# A nanobody against the helical face of an Hpt domain

The binder covers a helical surface on an Hpt domain-containing protein from Paracoccaceae. Leucines, a phenylalanine and other nonpolar residues share this face with an asparagine, a histidine, many acidic side chains and a few basic ones.

Target sequence: MSGMIAWSRVNELREEIGNEDFDEVVALLLREVEEVIGRLRDAPEIERMEADLHFVKGSALNLGFRSLAELCDLGERQCAAGAANEVRLEEIIGAYERSKTRFQSEMPRFLGS

Starting nanobody: DVQLVESGGGLVHPGGSLRLSCAASGRFFSFKVFGWFRQAPGKDREFVAAIYRYSGSTYYADSVQGRFTISRDNDKNSVYLQMNSLKPEDTAVYYCAATYLSTDVGSSDYYPYWGRGTQVTVSS

The two are predicted to dock like this:
Amino acid sequence: MSGMIAWSRVNELREEIGNEDFDEVVALLLREVEEVIGRLRDAPEIERMEADLHFVKGSALNLGFRSLAELCDLGERQCAAGAANEVRLEEIIGAYERSKTRFQSEMPRFLGS
Amino acid sequence: DVQLVESGGGLVHPGGSLRLSCAASGRFFSFKVFGWFRQAPGKDREFVAAIYRYSGSTYYADSVQGRFTISRDNDKNSVYLQMNSLKPEDTAVYYCAATYLSTDVGSSDYYPYWGRGTQVTVSS
């Protein structure tokens, strides 16, 4: 059963890079993803969409945001096939917001292990 | 905030050499892996080489093994691609990429950060 956040991945990355670097990486990725999400919400540009979705996908995979990565992967493939108008931006934006909320609210439970 | 800037592309005859550079800038330089990818006109982006920043371990695509060498300078947050014995089929835009993940370094999916690319043309 696929979870919204792959917490085992999050813990493995934290252990690999260290707590200080992990916090900084998370803050950076979230800030930059939110900037892209904002552009997709307010002024999506067809010609940037594939690259934007790739960035969000890669960031999601780095952060363990599994559901978001899957939606961005589908959207990226749609852009590559000339079907950028079929990308479900509202679903992607919603998945980001839910993943961020879950991540921030639940992260204290997973950090201690 | 994070920016990757490639340089060193150009036009070269078959059998020649080029050295590509990629400088990372911004506040957070904790990338685990730098990668080089390339894309020829009408083709998918393909993996070329990757280097783990701390161990220095390297991976190469079969098509460039023995001809290309990836290296890094962690003090300058830079990565390099020395390309020798260049062939016309090496013609492409070359992209630097970076990720915090240490697995699956040959998949472009796992790299959030990309440069704008530098053109390499191998032609007589």
């Amino acid at each position: 059963m696929s979870g919204m956040i792959a917490w085992s991945r999050v813990n493995e990355l934290r252990e690999e890079i260290g707590n200080e670097d992990f916090d900084e990486v998370v803050a950076l990725l979230l800030r930059e993803v939110e900037e892209v999400i904002g552009r997709l919400r307010d002024a999506p540009e067809i010609e940037r969409m594939e690259a934007d979705l790739h960035f969000v996908k890669g960031s999601a995979l780095n952060l363990g945001f599994r559901s978001l990565a899957e939606l961005c992967d589908l959207g990226e493939r749609q852009c590559a096939a000339g079907a950028a108008n079929e990308v479900r931006l509202e679903e992607i934006i919603g998945a980001y917001e839910r993943s961020k909320t879950r991540f921030q609210s639940e992260m204290p439970r997973f950090l201690g292990s | 905030d994070v920016q990757l800037v490639e340089s060193g592309g150009g036009l070269v005859h078959p059998g020649g050499s080029l050295r590509l550079s990629c400088a990372a800038s911004g506040r957070f330089f904790s990338f685990k892996v730098f990668g080089w990818f390339r894309q020829a006109p009408g083709k998918d982006r393909e993996f070329v080489a990757a280097i783990y920043r701390y161990s220095g371990s390297t991976y190469y695509a079969d098509s460039v093994q023995g001809r290309f060498t990836i290296s890094r300078d962690n003090d300058k947050n830079s990565v390099y691609l020395q390309m020798n014995s260049l062939k016309p089929e090496d013609t492409a835009v070359y992209y630097c990429a970076a990720t915090y993940l240490s697995t699956d370094v040959g998949s472009s999916d796992y790299y959030p950060y990309w440069g704008r690319g530098t053109q390499v043309t191998v032609s007589s």

All structures and binding outcomes described here come from computational prediction, and none has been measured. Residues are numbered sequentially along each chain, without an antibody numbering scheme. Each candidate makes substitutions in the best binder so far, called the reference, and is compared with it.

## CDR1 and the acidic edge

The first candidate carries p.Ser30Tyr in CDR1, where the serine only grazes target Asp21 and Val25. When you put this substitution into the binder, predicted affinity rises, and the candidate becomes the reference. Tyr30 lies against target Asp21, Glu24 and Val25 and hydrogen-bonds to Glu24. The ring probably fills space that serine cannot reach, with a hydroxyl suited to the acidic surroundings. In CDR3, binder Tyr110 also gains a hydrogen bond to target Arg9.

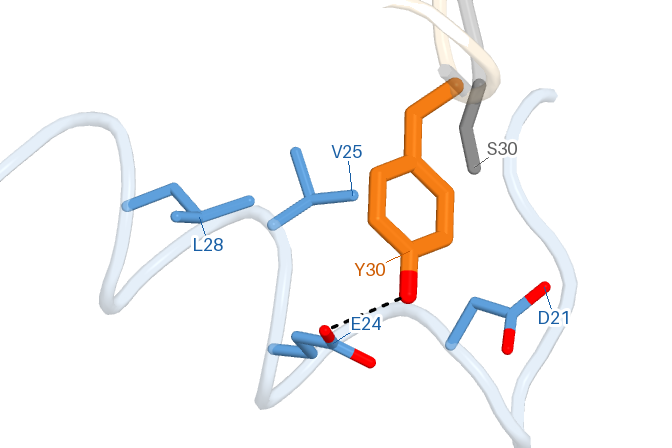
Close-up of p.Ser30Tyr, with the old side chain in gray, the new one in orange, and target Asp21, Glu24, Val25 and Leu28 in blue. In every panel, a dashed line is a polar contact in that particular model; the description keeps to bonds found in a majority of the models.

## CDR3 across the helices

The substitution p.Thr99Val replaces a CDR3 threonine that hydrogen-bonds to target Asn62. If the binder is given this valine, it is expected to bind far worse. Val99 hardly meets Asn62, and binder Tyr100 loses its backbone hydrogen bond to that residue. Valine has nearly the shape of threonine, so the missing hydroxyl is the likely cause.

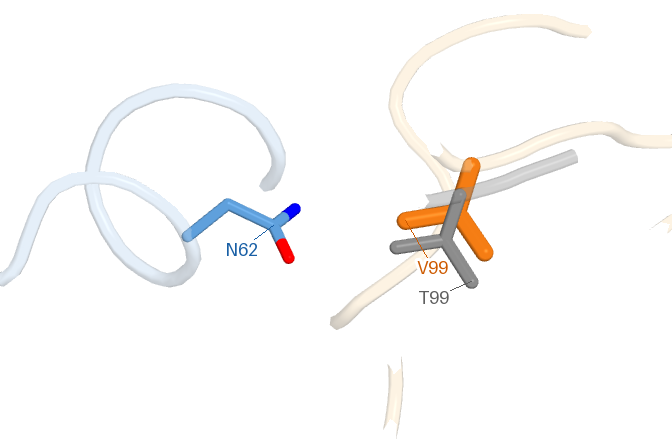
The p.Thr99Val substitution beside target Asn62.

Further along the loop, p.Thr103Gly changes a threonine that hydrogen-bonds to target Glu12. Against the target, this variant is predicted to perform worse than the reference. Gly103 makes no lasting contact, and a new salt bridge between binder Arg27 and target Glu24 does not make up the difference. The lost hydrogen bond and the extra flexibility of glycine may both contribute.

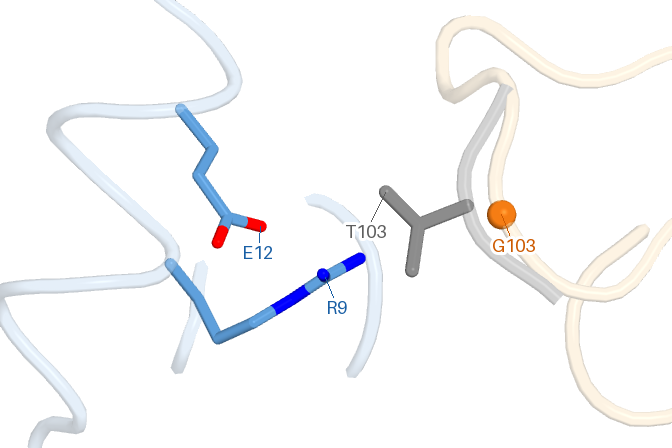
The p.Thr103Gly substitution with target Arg9 and Glu12.

In p.Asp109Ile, the outgoing CDR3 aspartate rests against target Lys57 and forms a salt bridge with it, while sitting near the like charge of target Asp73. Of note, isoleucine greatly weakens predicted affinity. The candidate cannot be placed reliably on the target, so its contacts are unknown. Removing the charge partner of Lys57 is a plausible cause.

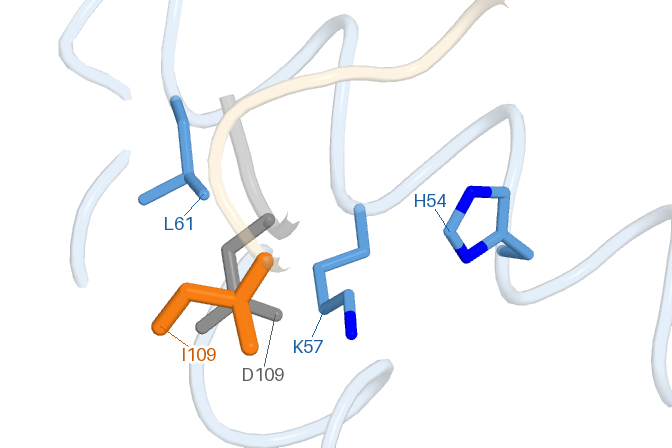
The p.Asp109Ile substitution with target His54, Lys57 and Leu61.

With p.Asp109Gly, the same aspartate, paired with target Lys57, gives way to a residue without a side chain. The computed consequence is greatly weakened binding. Gly109 only brushes target His54, Lys57, Gly58 and Leu61, and binder Tyr111 loses its backbone hydrogen bond to His54. Since a bulky residue and a tiny one fare alike, the missing carboxylate probably matters more than size.

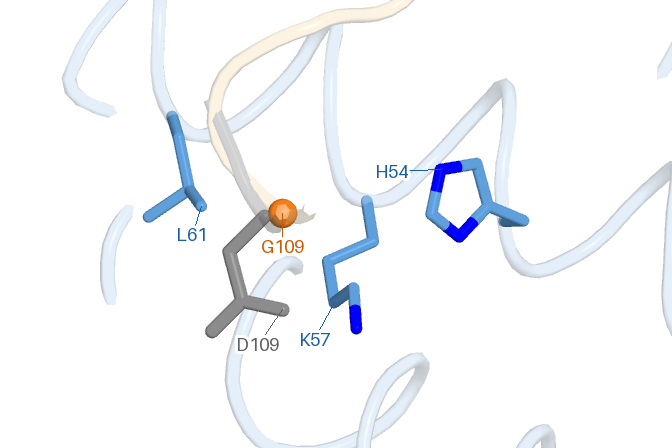
The p.Asp109Gly substitution with target His54, Lys57 and Leu61.

At the end of CDR3, p.Tyr113Lys replaces a tyrosine that contacts target Leu29, Glu32 and Phe55 and hydrogen-bonds to Glu32. When you put lysine here, modelled affinity falls. Lys113 forms a salt bridge with Glu32 and still meets Phe55, but no longer lies against Leu29. The charge pair seems a poor exchange for an aromatic ring on this partly nonpolar patch.

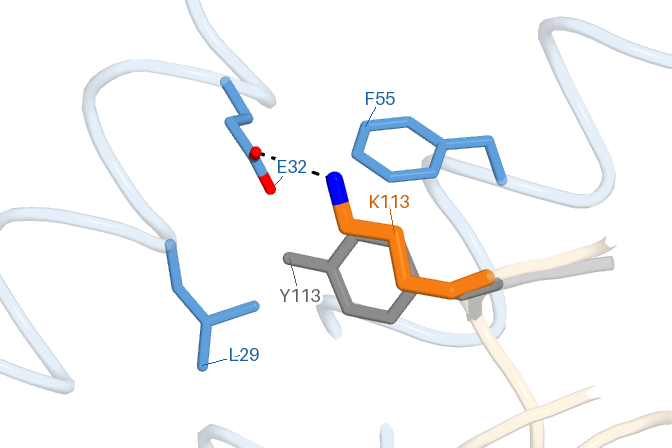
The p.Tyr113Lys substitution with target Leu29, Glu32 and Phe55.

The candidate p.Tyr110Trp alters a CDR3 tyrosine that touches target Arg9 and Leu61, hydrogen-bonds to Arg9 and has a backbone hydrogen bond to target Asn62. Given tryptophan, the binder is expected to bind better, and this candidate becomes the reference. Trp110 keeps the Leu61 and Asn62 interactions but gives up those with Arg9. Binder Leu101 gains a backbone hydrogen bond to Asn62, while binder Ser102 loses its bond to target Glu16. The larger ring may seat the loop better around Leu61 and Asn62, though the contact changes are mixed.

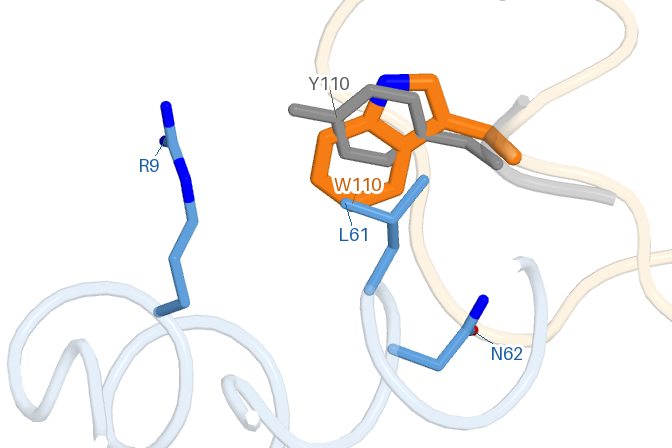
The p.Tyr110Trp substitution with target Arg9, Leu61 and Asn62.

Two CDR3 positions change in p.Leu101Asn + p.Pro112Val. The leucine lies against target Glu12, Leu13 and Glu16 and has a backbone hydrogen bond to Asn62, while the proline covers target Phe55 and Gly58. Against the target, the variant performs worse than the reference in the prediction. Asn101 retains only the Glu16 contact and the backbone bond, whereas Val112 keeps the proline's partners. Lost packing at position 101 or lost rigidity at 112 could be responsible, and this candidate cannot separate them.

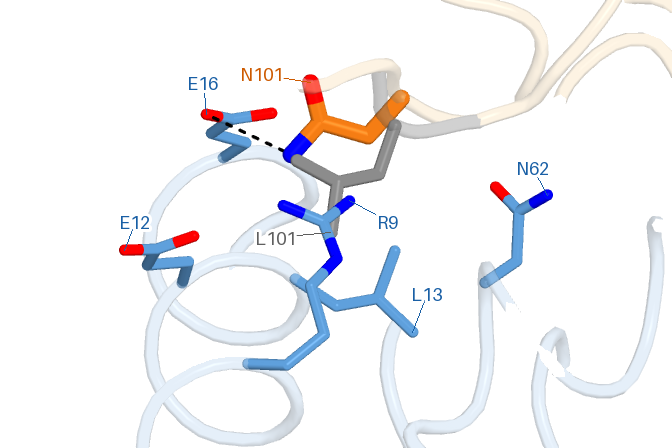
The p.Leu101Asn substitution with target Arg9, Glu12, Leu13, Glu16 and Asn62.

The substitution p.Asp104Ser affects a CDR3 aspartate with no stable target contact. Note that it leaves predicted affinity about as it is, so the reference keeps the aspartate. Ser104 has no lasting partner either. Contacts appear elsewhere, including the hydrogen bond from binder Ser102 to target Glu16, but bring no clear benefit.

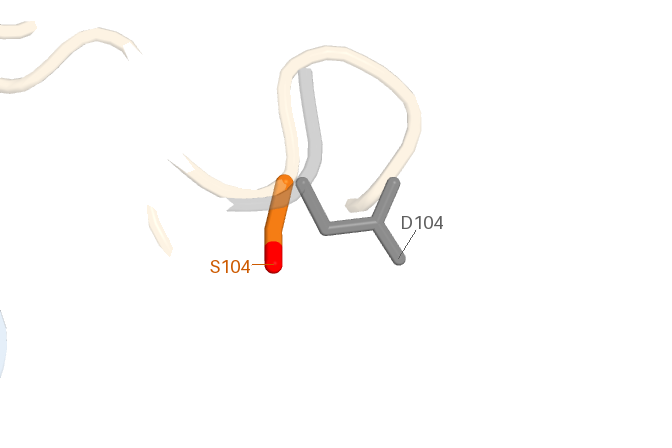
The p.Asp104Ser substitution, with no target residue near enough to draw.

In p.Tyr100Lys, the outgoing CDR3 tyrosine sits on target Val25 and Leu29 and makes a backbone hydrogen bond to Asn62. The predicted consequence is far weaker binding. No dependable arrangement of the complex emerges, so the lysine's contacts cannot be described. A flexible, charged side chain is probably ill suited to the nonpolar surface that the ring covers.

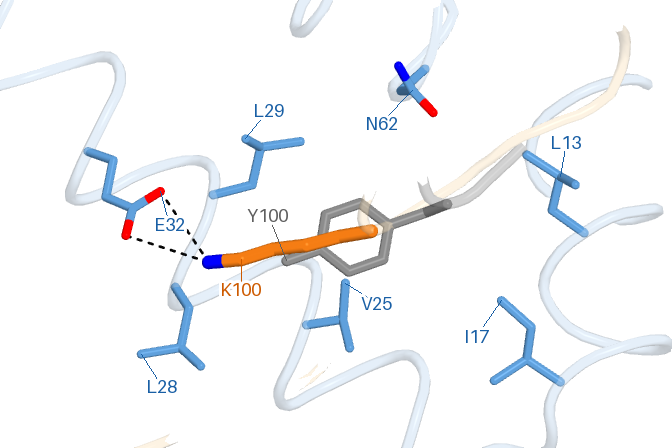
The p.Tyr100Lys substitution with target Leu13, Ile17, Val25, Leu28, Leu29, Glu32 and Asn62.

## CDR1 and the flanks of CDR3

In CDR1, p.Lys32Arg replaces a lysine that leans on target Glu16 and Ile17 and hydrogen-bonds to the Glu16 backbone. When you put arginine into the binder, computed affinity rises, and the substitution joins Tyr30 and Trp110 in the reference. Arg32 keeps the packing and bonds to the backbones of both Glu16 and Ile17. Its broad guanidinium group likely spans neighbouring carbonyls better than the amine of lysine. Binder Tyr30 also gains contact with target Leu28, and binder Tyr100 with target Asn62.

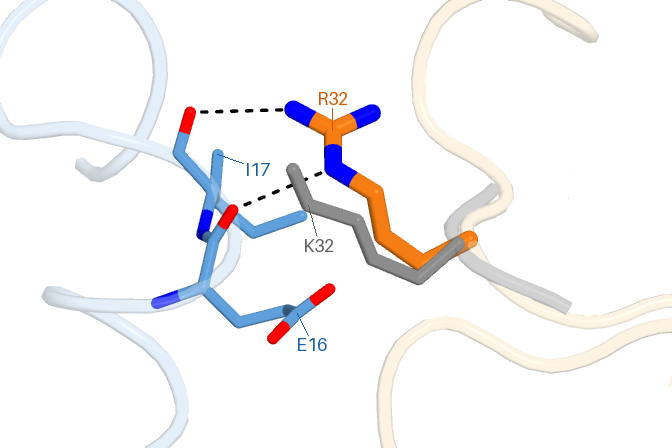
The p.Lys32Arg substitution with target Glu16 and Ile17.

The pair p.Leu101Ile + p.Tyr111Arg falls in CDR3. Here the leucine contacts target Glu12 and Leu13 and has a backbone hydrogen bond to Asn62, and the tyrosine has one to target His54. If the binder is given both substitutions, it is expected to bind far worse. Its position on the target is too uncertain to show new contacts. Branching near the backbone at 101 or a new positive charge at 111 might disturb the loop, but neither can be singled out.

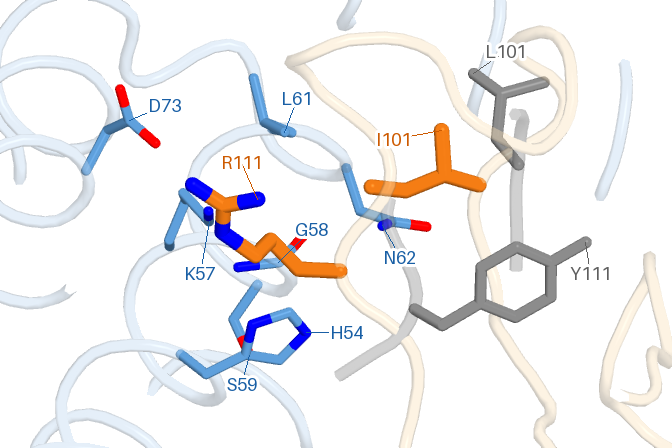
The p.Leu101Ile + p.Tyr111Arg variant laid onto the earlier design's pose, with target His54, Lys57, Gly58, Ser59, Leu61, Asn62 and Asp73.

The substitution p.Tyr113Lys now enters a reference containing Trp110 and Arg32, in which the tyrosine touches target Glu32 and Phe55 and hydrogen-bonds to Glu32. Against the target, this variant is modelled as far worse than the reference. Lys113 again pairs with Glu32 and meets Phe55, while binder Tyr100 loses contact with target Ile17. In both backgrounds, the salt bridge apparently fails to replace what tyrosine supplies.

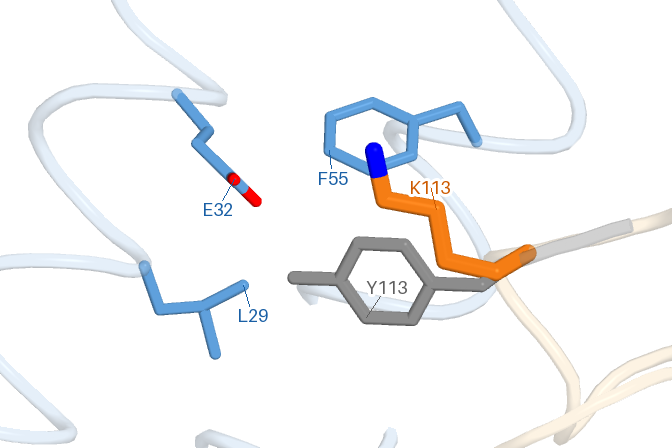
The p.Tyr113Lys substitution beside target Leu29, Glu32 and Phe55.

## Outlying loop positions and the latter part of CDR3

The candidate p.Phe31Leu + p.Ser55Asp changes one residue in CDR1 and one in CDR2, neither in lasting contact with the target. Note that the pair improves predicted affinity, so both substitutions pass into the reference. Binder Leu31 and Asp55 make no stable target contact either. The contacts do not explain the gain, and it cannot be assigned to either substitution alone.

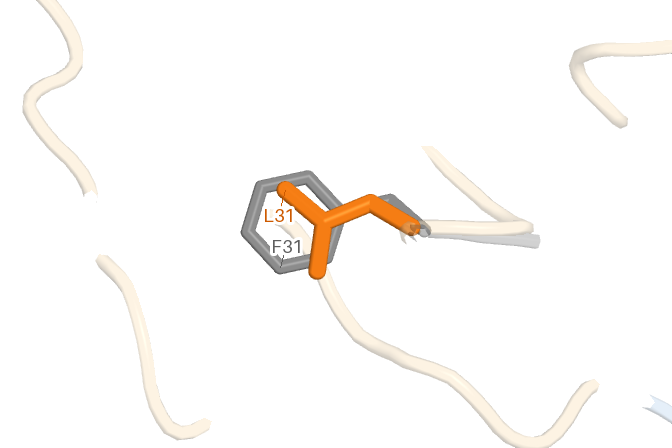
The p.Phe31Leu substitution, with no target residue near enough to draw.

On this reference, p.Asp104Ser again replaces an aspartate that lacks a regular partner on the target. The computed consequence is roughly preserved binding, and the reference stands. Ser104 gains no contact, which again suggests that the charge at this position matters little.

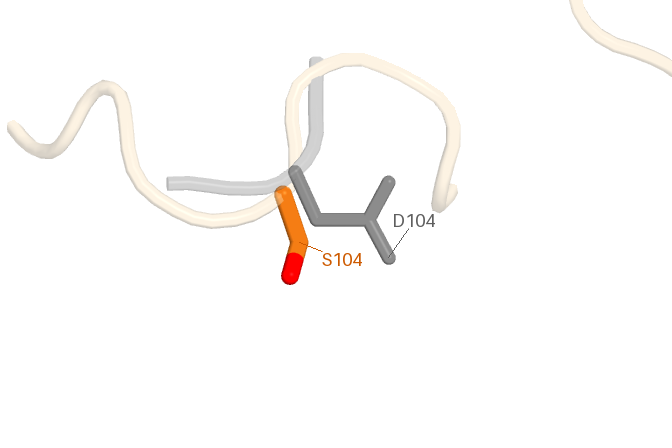
The p.Asp104Ser substitution, with no target residue close enough to appear.

With p.Asp109Leu, the residue replaced is the aspartate that forms a salt bridge to target Lys57, close to target Asp73 and Glu76. When you put leucine here, predicted affinity falls steeply. Leu109 still rests against Lys57 but cannot pair with its charge, and binder Ser108 and Tyr111 lose their backbone hydrogen bonds to target His54. Taken with isoleucine and glycine, this suggests that the salt bridge helps position the loop and outweighs any repulsion from the nearby acids.

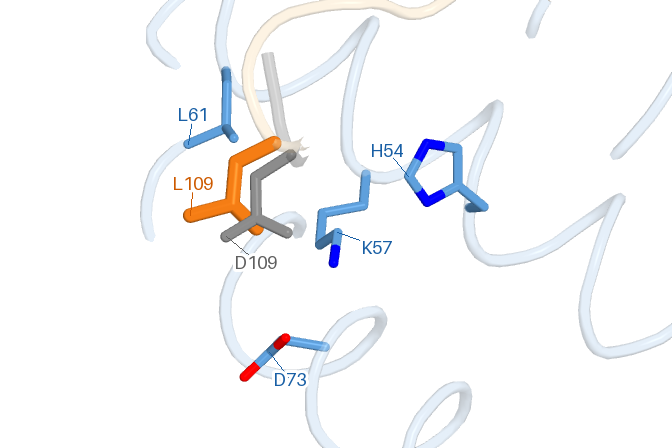
The p.Asp109Leu substitution with target His54, Lys57, Leu61 and Asp73.

In CDR2, p.Ser57Thr changes a serine that has no persistent contact with the target. Given threonine, the binder is expected to bind much as before, and the substitution is not carried forward. Thr57 also finds no steady partner, so its added methyl group probably has little to act on.

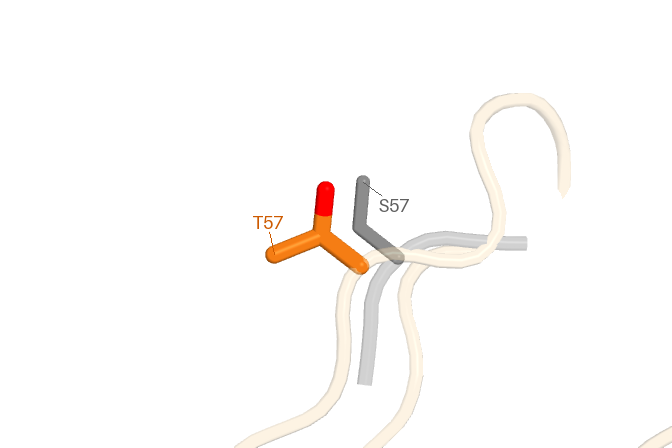
The p.Ser57Thr substitution, with no target residue near enough to draw.

The candidate p.Tyr113Leu replaces the tyrosine that hydrogen-bonds to target Glu32 and lies against both Glu32 and Phe55. Against the target, it is predicted to perform far worse than the reference. Leu113 keeps only Phe55. Binder Thr103 loses a hydrogen bond to target Arg9, although binder Asp1 gains a salt bridge to target Arg31. Together with the lysine candidates, this suggests that the site favors a ring and a hydroxyl over either charge or nonpolar bulk alone.

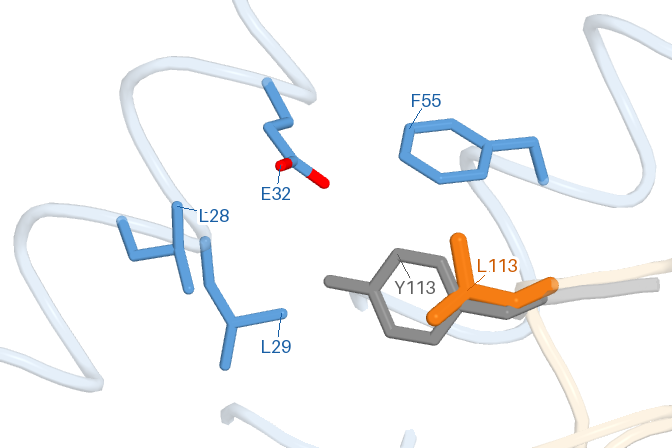
The p.Tyr113Leu substitution with target Leu28, Leu29, Glu32 and Phe55.

## The interface as a whole

The best design carries p.Ser30Tyr + p.Phe31Leu + p.Lys32Arg + p.Ser55Asp + p.Tyr110Trp. It is predicted to bind far better than the starting nanobody, and its interface is modelled with confidence.

Final sequence: DVQLVESGGGLVHPGGSLRLSCAASGRFFYLRVFGWFRQAPGKDREFVAAIYRYDGSTYYADSVQGRFTISRDNDKNSVYLQMNSLKPEDTAVYYCAATYLSTDVGSSDWYPYWGRGTQVTVSS

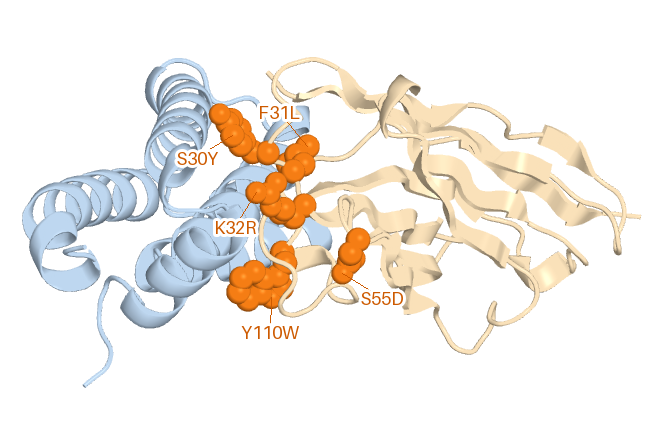
The whole final complex, with the target in pale blue, the binder in pale orange and the side chains that differ from the start as orange spheres.

The predictions favor a binder whose CDR3 carries most of the interface. Target Asn62 is the polar hub, with hydrogen bonds from binder Thr99 and backbone hydrogen bonds involving Tyr100, Leu101 and Trp110. Binder Asp109 pairs with target Lys57, next to backbone bonds to target His54. Aromatic residues suit the surrounding patches: binder Tyr100 on target Val25 and Leu29, Trp110 on target Leu61, and Tyr113 on target Phe55 and Glu32.

In CDR1, the predictions favor side chains with reach and hydrogen-bond donors, namely tyrosine at 30 for target Glu24 and arginine at 32 for the backbone of target Glu16 and Ile17. Binder Leu31 and Asp55 are favored as a pair, while serine at 104 and threonine at 57 make little difference.

On the binder, the predictions argue against removing the hydroxyl at 99, the side chain at 103 or the acid at 109, and against trading the ring at 100 for lysine or the ring at 113 for lysine or leucine. Leu101, Tyr111 and Pro112 are also best retained, although the evidence for them comes only from paired substitutions.